Side-chain replacements in a minibinder against a GST N-terminal domain-containing protein

The starting design is a 63-residue minibinder that rests its first and third helices, and a long loop, against a largely helical surface. Its target is a GST N-terminal domain-containing protein from Peronosporaceae.

Target sequence: MSTPAPLPQLYIYDHCPFCCRARVALGLKQVKYDVLFLANHDEATPIALVGSKQAPILVPVGEKPFPESWDIVSYVDTHYGGAPILKEASGREDLGKWIDTAMPLLVTLYLPRFHAAPLPEFTLRESRDYFKAKKEKSFGSFSDNIAKSPELVAQVNQLLLQLEPMLHSNHSVNAELSYDDLDLFGRLRGLTLVKGVEWPAKVRAFLEFFSEAGDVPLYDNVVKI

Starting binder: RISEAAYRLLLRFIDNADSFSEAEKAEARAELERRRDAYGISLFGSRKEPHPALNRIVRDAFS

A model of the two together, with the target as the first chain:
Amino acid sequence: MSTPAPLPQLYIYDHCPFCCRARVALGLKQVKYDVLFLANHDEATPIALVGSKQAPILVPVGEKPFPESWDIVSYVDTHYGGAPILKEASGREDLGKWIDTAMPLLVTLYLPRFHAAPLPEFTLRESRDYFKAKKEKSFGSFSDNIAKSPELVAQVNQLLLQLEPMLHSNHSVNAELSYDDLDLFGRLRGLTLVKGVEWPAKVRAFLEFFSEAGDVPLYDNVVKI
Amino acid sequence: RISEAAYRLLLRFIDNADSFSEAEKAEARAELERRRDAYGISLFGSRKEPHPALNRIVRDAFS
Repeated sequence: MSTPAPLPQLYIYDHCPFCCRARVALGLKQVKYDVLFLANHDEATPIALVGSKQAPILVPVGEKPFPESWDIVSYVDTHYGGAPILKEASGREDLGKWIDTAMPLLVTLYLPRFHAAPLPEFTLRESRDYFKAKKEKSFGSFSDNIAKSPELVAQVNQLLLQLEPMLHSNHSVNAELSYDDLDLFGRLRGLTLVKGVEWPAKVRAFLEFFSEAGDVPLYDNVVKI
Repeated sequence: RISEAAYRLLLRFIDNADSFSEAEKAEARAELERRRDAYGISLFGSRKEPHPALNRIVRDAFS
């Protein structure tokens, strides 16, 4: 059998909302590519590729590695799968306000659960310890945040009800496919690890659409906590 | 009050951004203060109103 042709490489963490943007873009453009999961504590590999510890990192065939999720999305949309398909981010004030209200609650809920989940970036205990140490400095104790989850989940459920009418359709934030879709998907996916989240039908359909389109599984098969 | 929570969290991202220079952190603080009452798409890594230092710090906090 012949050696397969080289493919673009995407270096990611599975949990990362910014990495989800790149994965969904590649899926929407039907690009064949290699996924390379970084160990979360690995600073040397991303520094060697792009000069700093970050993800996602794209390595196009025969090109230099480069970072920045939105630059990767733009590159993917313009260089693969024919004509570009993504409309620019809308600038909708309602979405911006929703995101700023929701994000403190979302990250408090899903960061401890990323830590607990069987994700490829945490195969090594050192990666799991690195993540916990780094995130608890900014977000507080993971055990405390899990303990107060019921009250936070109640607030998130209200925010999800507010989000539902902001979606144009079951598969789009705006009338047309846009950067806003990739942005919102990446921010919401981690909530599928959280026990007690009540998904409005339209929001759940949106998540399922982009999960399928990007080949980015939701966490439905992970024990919820 | 929710915007206060976002503001406080972003300040903690900046304060804990140990791999960033004090100049970059000062830039990010100044931009956060400028945006405090003027919502764009999001204070969390906006595409429509990018600010390199603030966006890099937010990304680092999530990575």

All structures and binding outcomes described here are computational estimates, and none has been measured.

On the binder's first helix, A5, L9 and F13 cover a patch formed by target P104, S138 and F139. The binder loop runs past target D100, laying F44 against target M103 and P104 and pairing R47 with target E88. The third helix brings R59 and F62 to target F18. Each mutant is made from, and compared with, the best design so far, called the template.

The first mutant carries R59Q. In the third helix, the arginine lies against target F18, hydrogen-bonds to target Q54 and forms a salt bridge with target E68. Predicted affinity increases, and the mutant becomes the template. Glutamine gives up the salt bridge, keeps the other contacts and adds a hydrogen bond to the backbone of target A55. The charge pair therefore seems dispensable, although the contacts alone do not establish the source of the gain.

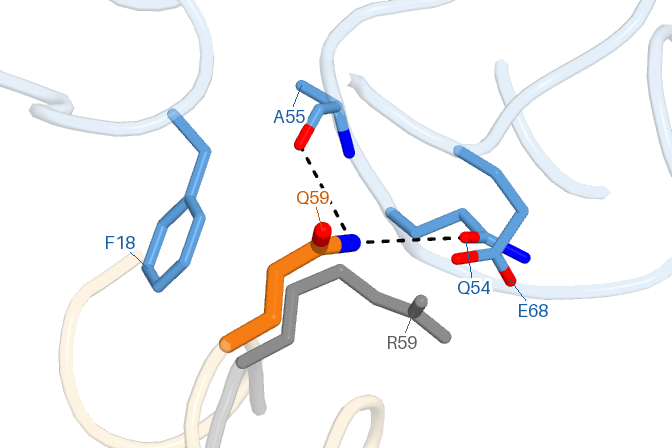
R59Q beside target F18, Q54, A55 and E68, with the old side chain gray, the new one orange and target residues blue. These views use one predicted model apiece and draw its polar contacts as dashes; the text follows the consensus of the predictions, so the two can differ.

One turn along, F62L replaces a ring that touches target F18, M103, V107 and F139. This mutant is superior by the score and is carried forward. Leucine retains target F18, V107 and F139, while the contact with target M103 and a backbone hydrogen bond to target H15 disappear. A smaller hydrophobic group may fit this nonpolar site more comfortably, despite touching less of it.

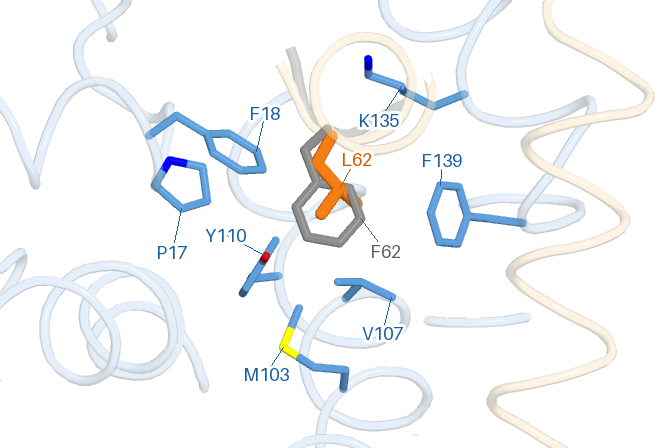
F62L among target F18, M103, V107 and F139.

In D18E+D60E+A61S+L62D, the original aspartates pair with target K137 and K134, respectively, the A61 backbone bonds to target K135, and L62 occupies the nonpolar site. Predicted affinity decreases sharply. The salt bridges and backbone bond survive, but D62 loses target V107 and F139 while gaining a hydrogen bond to target Y110. Stripping water from a carboxylate among hydrophobic groups is probably the main cost, though the other replacements may contribute.

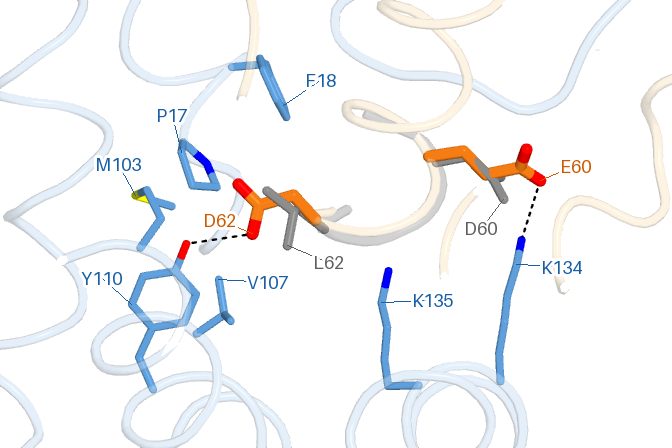
L62D and D60E near target F18, V107, Y110, K134 and K135.

The mutant A6S+L43P+Q59R+S63Q alters A6 and L43, both against target D100, along with Q59 beside target F18 and Q54, and the terminal S63, which meets target Y13 and K135. It is about level with the template by the score and is not kept. S6 hydrogen-bonds to target D100, whereas P43, lacking an amide hydrogen, loses its backbone bond there. R59 regains target E68, and Q63 reaches target H15, C16, N40 and A55. Gains and losses may cancel, or the added polar contacts may be worth little.

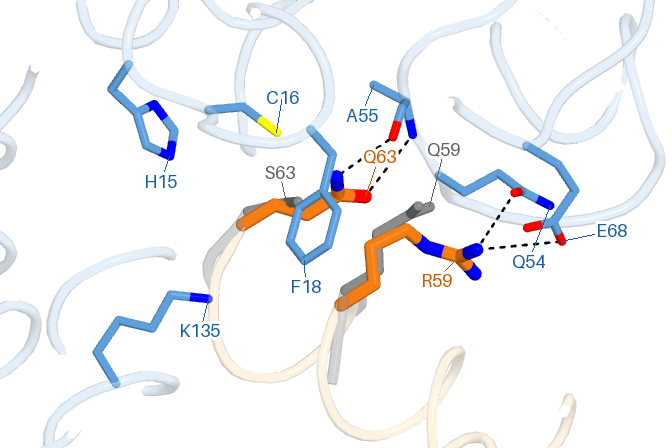
S63Q and Q59R with target H15, C16, F18, Q54, A55 and E68.

Next comes S3D+L9V+L43F+A61G. In the template, S3 and L43 touch target D100, L9 spans target P104 and F139, and A61 bonds through its backbone to target K135. The mutant is inferior by the score. These contacts persist and D3 adds a hydrogen bond to target T101, but binder F13 and N16 both lose target S138. The shorter valine may reseat the first helix, and glycine may loosen the third, but neither effect is isolated.

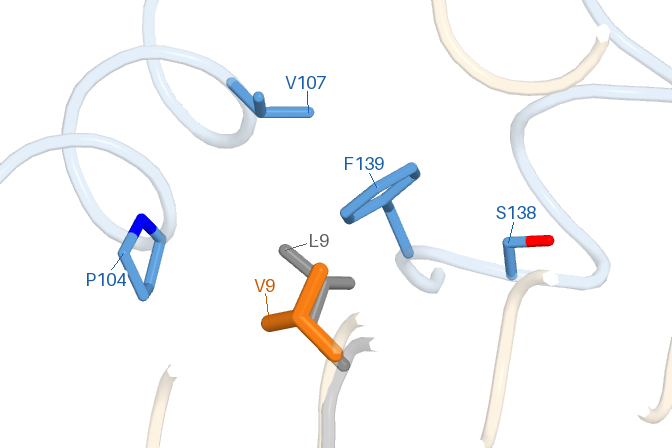
L9V facing target P104, V107, S138 and F139.

L9R changes only the leucine between target P104 and F139. Predicted affinity decreases. Arginine still touches target F139 and hydrogen-bonds to target T108 and the backbone of target P104, yet binder S3, A5 and A6 lose their contacts. A long, charged side chain seems to disturb the seating of the helix on this hydrophobic patch.

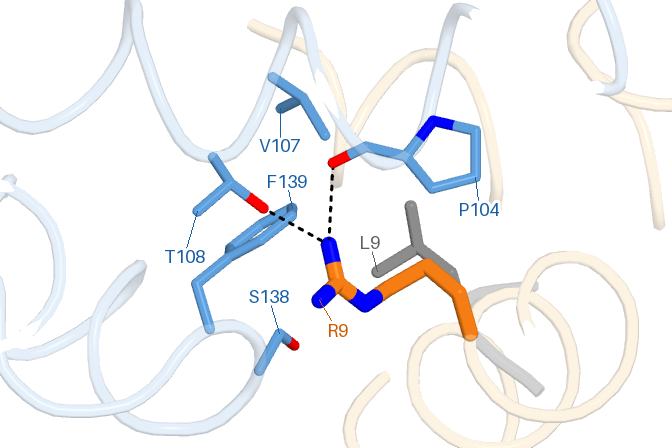
L9R with target P104, T108 and F139.

In S3D+A5D+R12H+V58W, the first three original residues touch target D100, P104 and S138, respectively, while V58 only grazes target F18. The result is far inferior by the score. W58 spreads over target F18, M103 and V107, and binder N16 loses its hydrogen bonds to target K137 and S138. Tryptophan may crowd the site that binder L62 uses, and the new aspartates put negative charge near an acid and a nonpolar proline on the target. Any of these could be responsible.

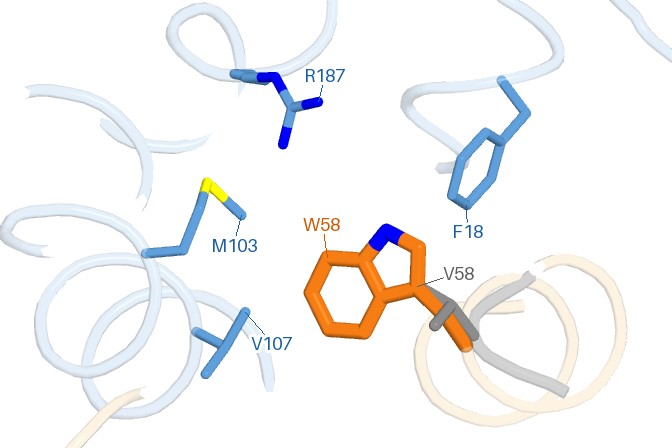
V58W beside target F18, M103, V107 and R187.

F13I replaces a first-helix ring lying on target S138 and F139. Predicted affinity is essentially unchanged, and the template stays. Isoleucine keeps only target F139, which binder A61 now touches too. An aliphatic side chain apparently serves as well as an aromatic one here.

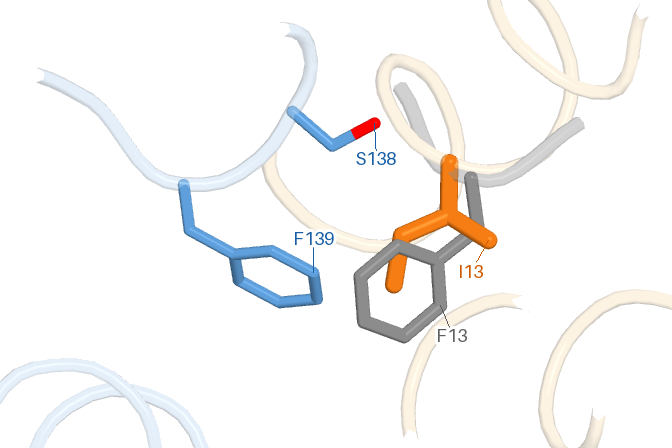
F13I next to target S138 and F139.

Q59A removes the amide that hydrogen-bonds to target Q54 and A55. The score hardly moves, and glutamine is retained. Alanine makes neither bond but still touches target F18. Those hydrogen bonds thus appear to add little, perhaps because water satisfies the same groups equally well, and they are unlikely to explain the gain from R59Q.

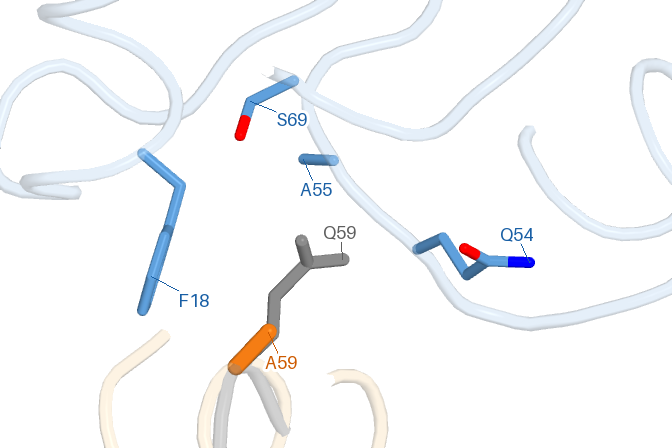
Q59A with target F18, Q54, A55 and S69.

A6W enlarges a small first-helix residue that sits against target D100. This mutant is inferior by the score. The indole extends to target M103 and P104, but binder L43 and F44 lose their backbone hydrogen bonds to target D100. The added bulk probably displaces the loop from that aspartate, at a cost the extra packing does not repay.

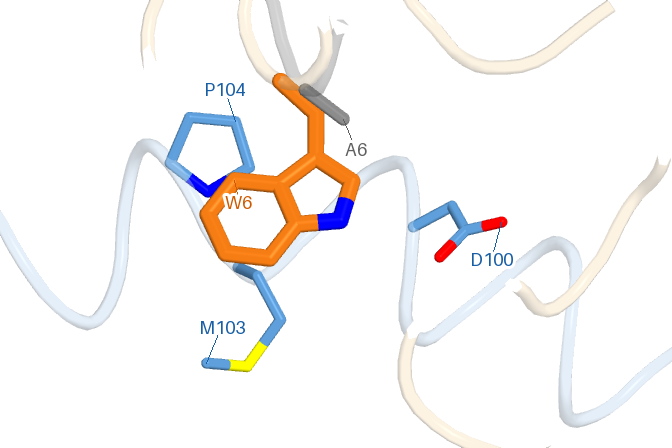
A6W against target D100, M103 and P104.

K48R exchanges one basic residue for another where the loop touches target A89. Predicted affinity stays about the same, so lysine remains. Arginine adds a hydrogen bond to the backbone of target A89, which seems to offer little at this edge of the interface.

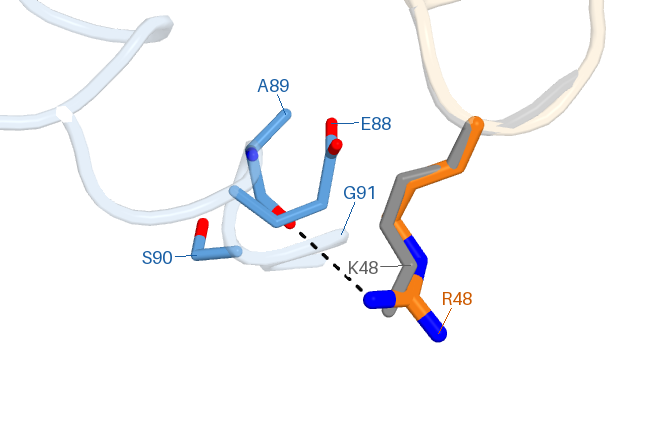
K48R along target E88, A89, S90 and G91.

F44V shortens the loop residue whose ring rests on target D100 and M103. Predicted affinity decreases. Valine keeps both neighbors and the backbone bond to target D100, and even adds target I99, so the contacts do not explain the loss. Possibly the broad ring fills the space better, or a branched residue suits the loop's shape less well.

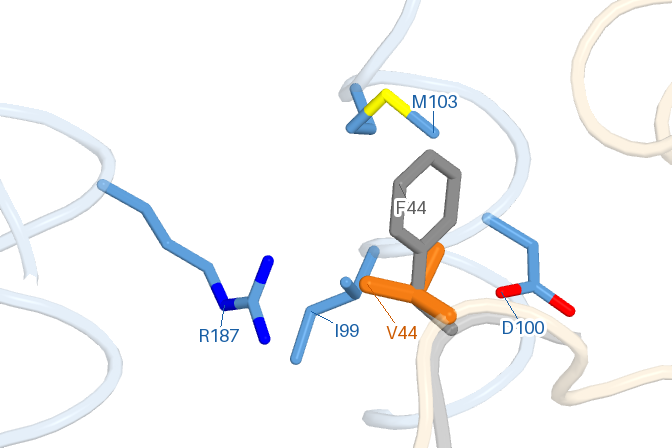
F44V among target I99, D100, M103 and R187.

Y39E replaces a loop tyrosine that has no persistent contact in this template. The two designs are comparable by the score, and tyrosine stays. Glutamate finds no lasting partner either, which suggests that the position contributes little.

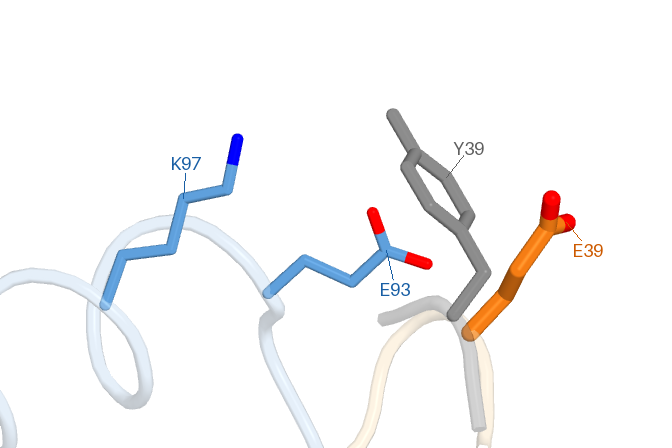
Y39E near target E93 and K97.

The mutant S3P+F13I+S42T+Q59R spans the interface. Beforehand, S3 touches target D100, F13 lies on target S138 and F139, S42 meets target G96 and hydrogen-bonds to target D100, and Q59 bonds to target Q54 and A55. Predicted affinity increases, and all four replacements enter the template. P3 touches both D100 and T101 of the target, and T42 keeps its hydrogen bond while packing against target I99. I13 holds target F139, and R59 lies along target F18 and Q54 without its earlier salt bridge. Proline may stiffen the N-terminus, and threonine adds a methyl group while preserving the hydroxyl. F13I alone is neutral, but no single replacement can be credited with the gain.

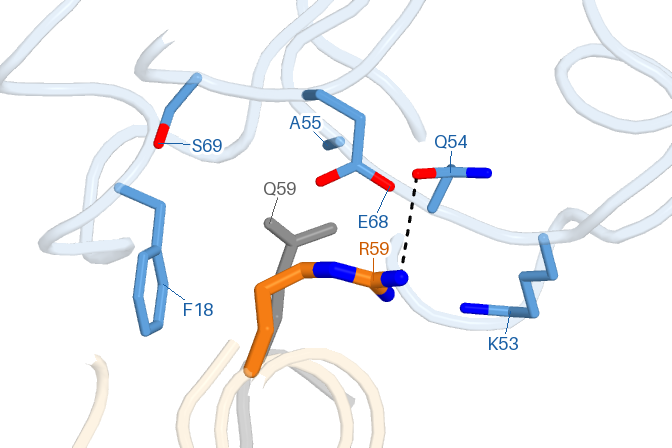
Q59R with target F18, K53, Q54, A55 and E68.

On this template, L62S replaces the leucine that contacts target F18, V107 and F139. The mutant is inferior by the score. Serine reaches only target F18, probably leaving the nonpolar site underfilled. This single replacement supports the earlier inference that position 62 needs a hydrophobic side chain.

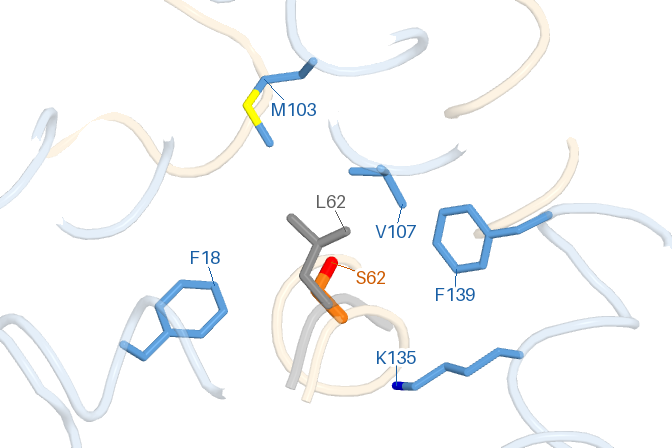
L62S among target F18, M103, V107 and F139.

In R12G+N16H+F44M+R47G, the original R12 and N16 hydrogen-bond to the target segment comprising K137 and S138. F44 covers target D100, M103 and P104, and R47 pairs with target E88 while lying against target W70, A89 and Y179. Predicted affinity decreases greatly. M44 touches target F18 instead, G47 has no stable partner, G12 scarcely reaches target S138, and H16 keeps only target K137. Losing both loop anchors is a plausible cause, perhaps compounded by the flexibility of glycine, but their shares cannot be separated.

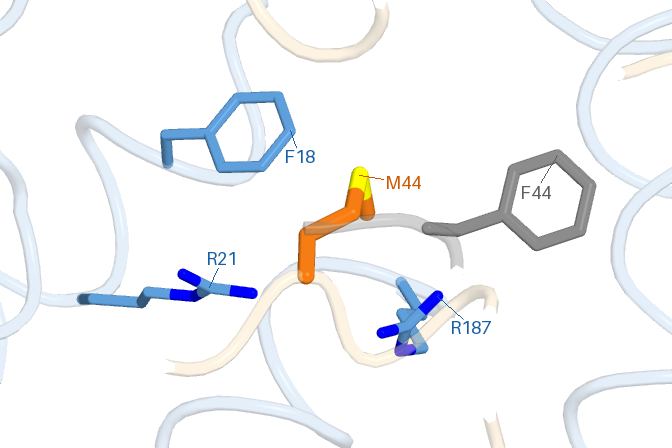
F44M with target F18, R21 and R187, the old binder overlaid on the new pose.

R12V changes only the first-helix arginine that hydrogen-bonds to the backbone of target S138. Predicted affinity is little changed, and the template keeps arginine. Valine trades the bond for simple packing against the same residue. Arginine thus seems inessential here, although this does not show that histidine or glycine would be harmless.

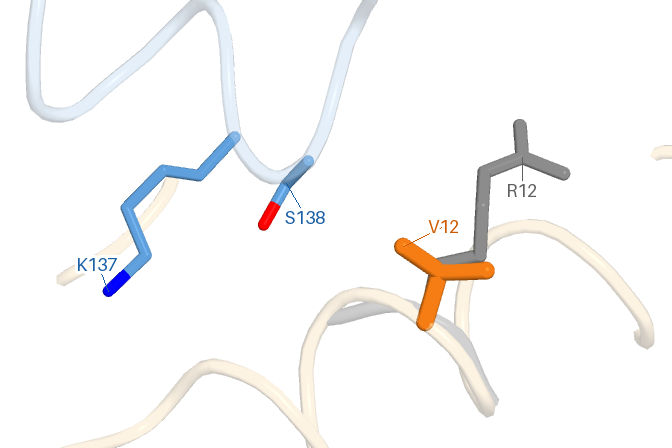
R12V beside target K137 and S138.

The best design overall differs from the start by S3P+F13I+S42T+F62L, with position 59 back at arginine. It is far superior to the starting design by the score, and its interface is predicted with confidence.

Final binder: RIPEAAYRLLLRIIDNADSFSEAEKAEARAELERRRDAYGITLFGSRKEPHPALNRIVRDALS

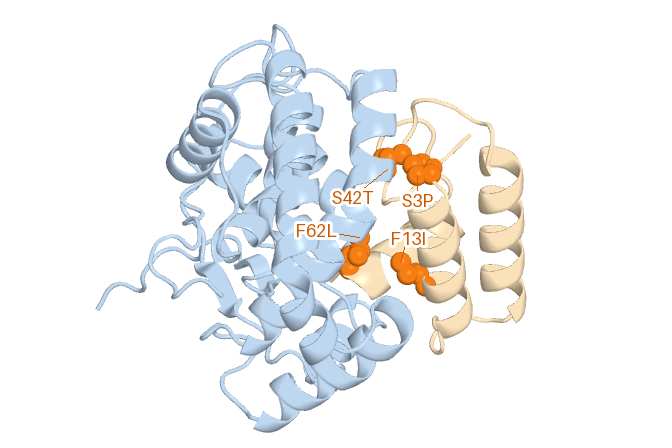
The final complex, with the target pale blue, the binder pale orange and side chains that differ from the start as orange spheres.

The predictions favor hydrophobic side chains of well-matched size at three binder positions: leucine at 62 against target F18, V107 and F139, leucine at 9 between target P104 and F139, and phenylalanine at 44 over target M103. They also favor a small residue at 6 and a loop that hydrogen-bonds to target D100. Binder P3 and T42 are supported as part of a combination, and R47 is probably worth keeping beside target E88, although it is never changed alone. Binder positions 12, 13, 39, 48 and 59 tolerate the single replacements tried.

The predictions disfavor small polar or acidic residues at 62, arginine at 9, valine at 44, and tryptophan at 6 and possibly at 58. On this target, extra contacts do not by themselves raise predicted affinity, and a close fit that leaves the neighboring helix and loop seated appears to matter more.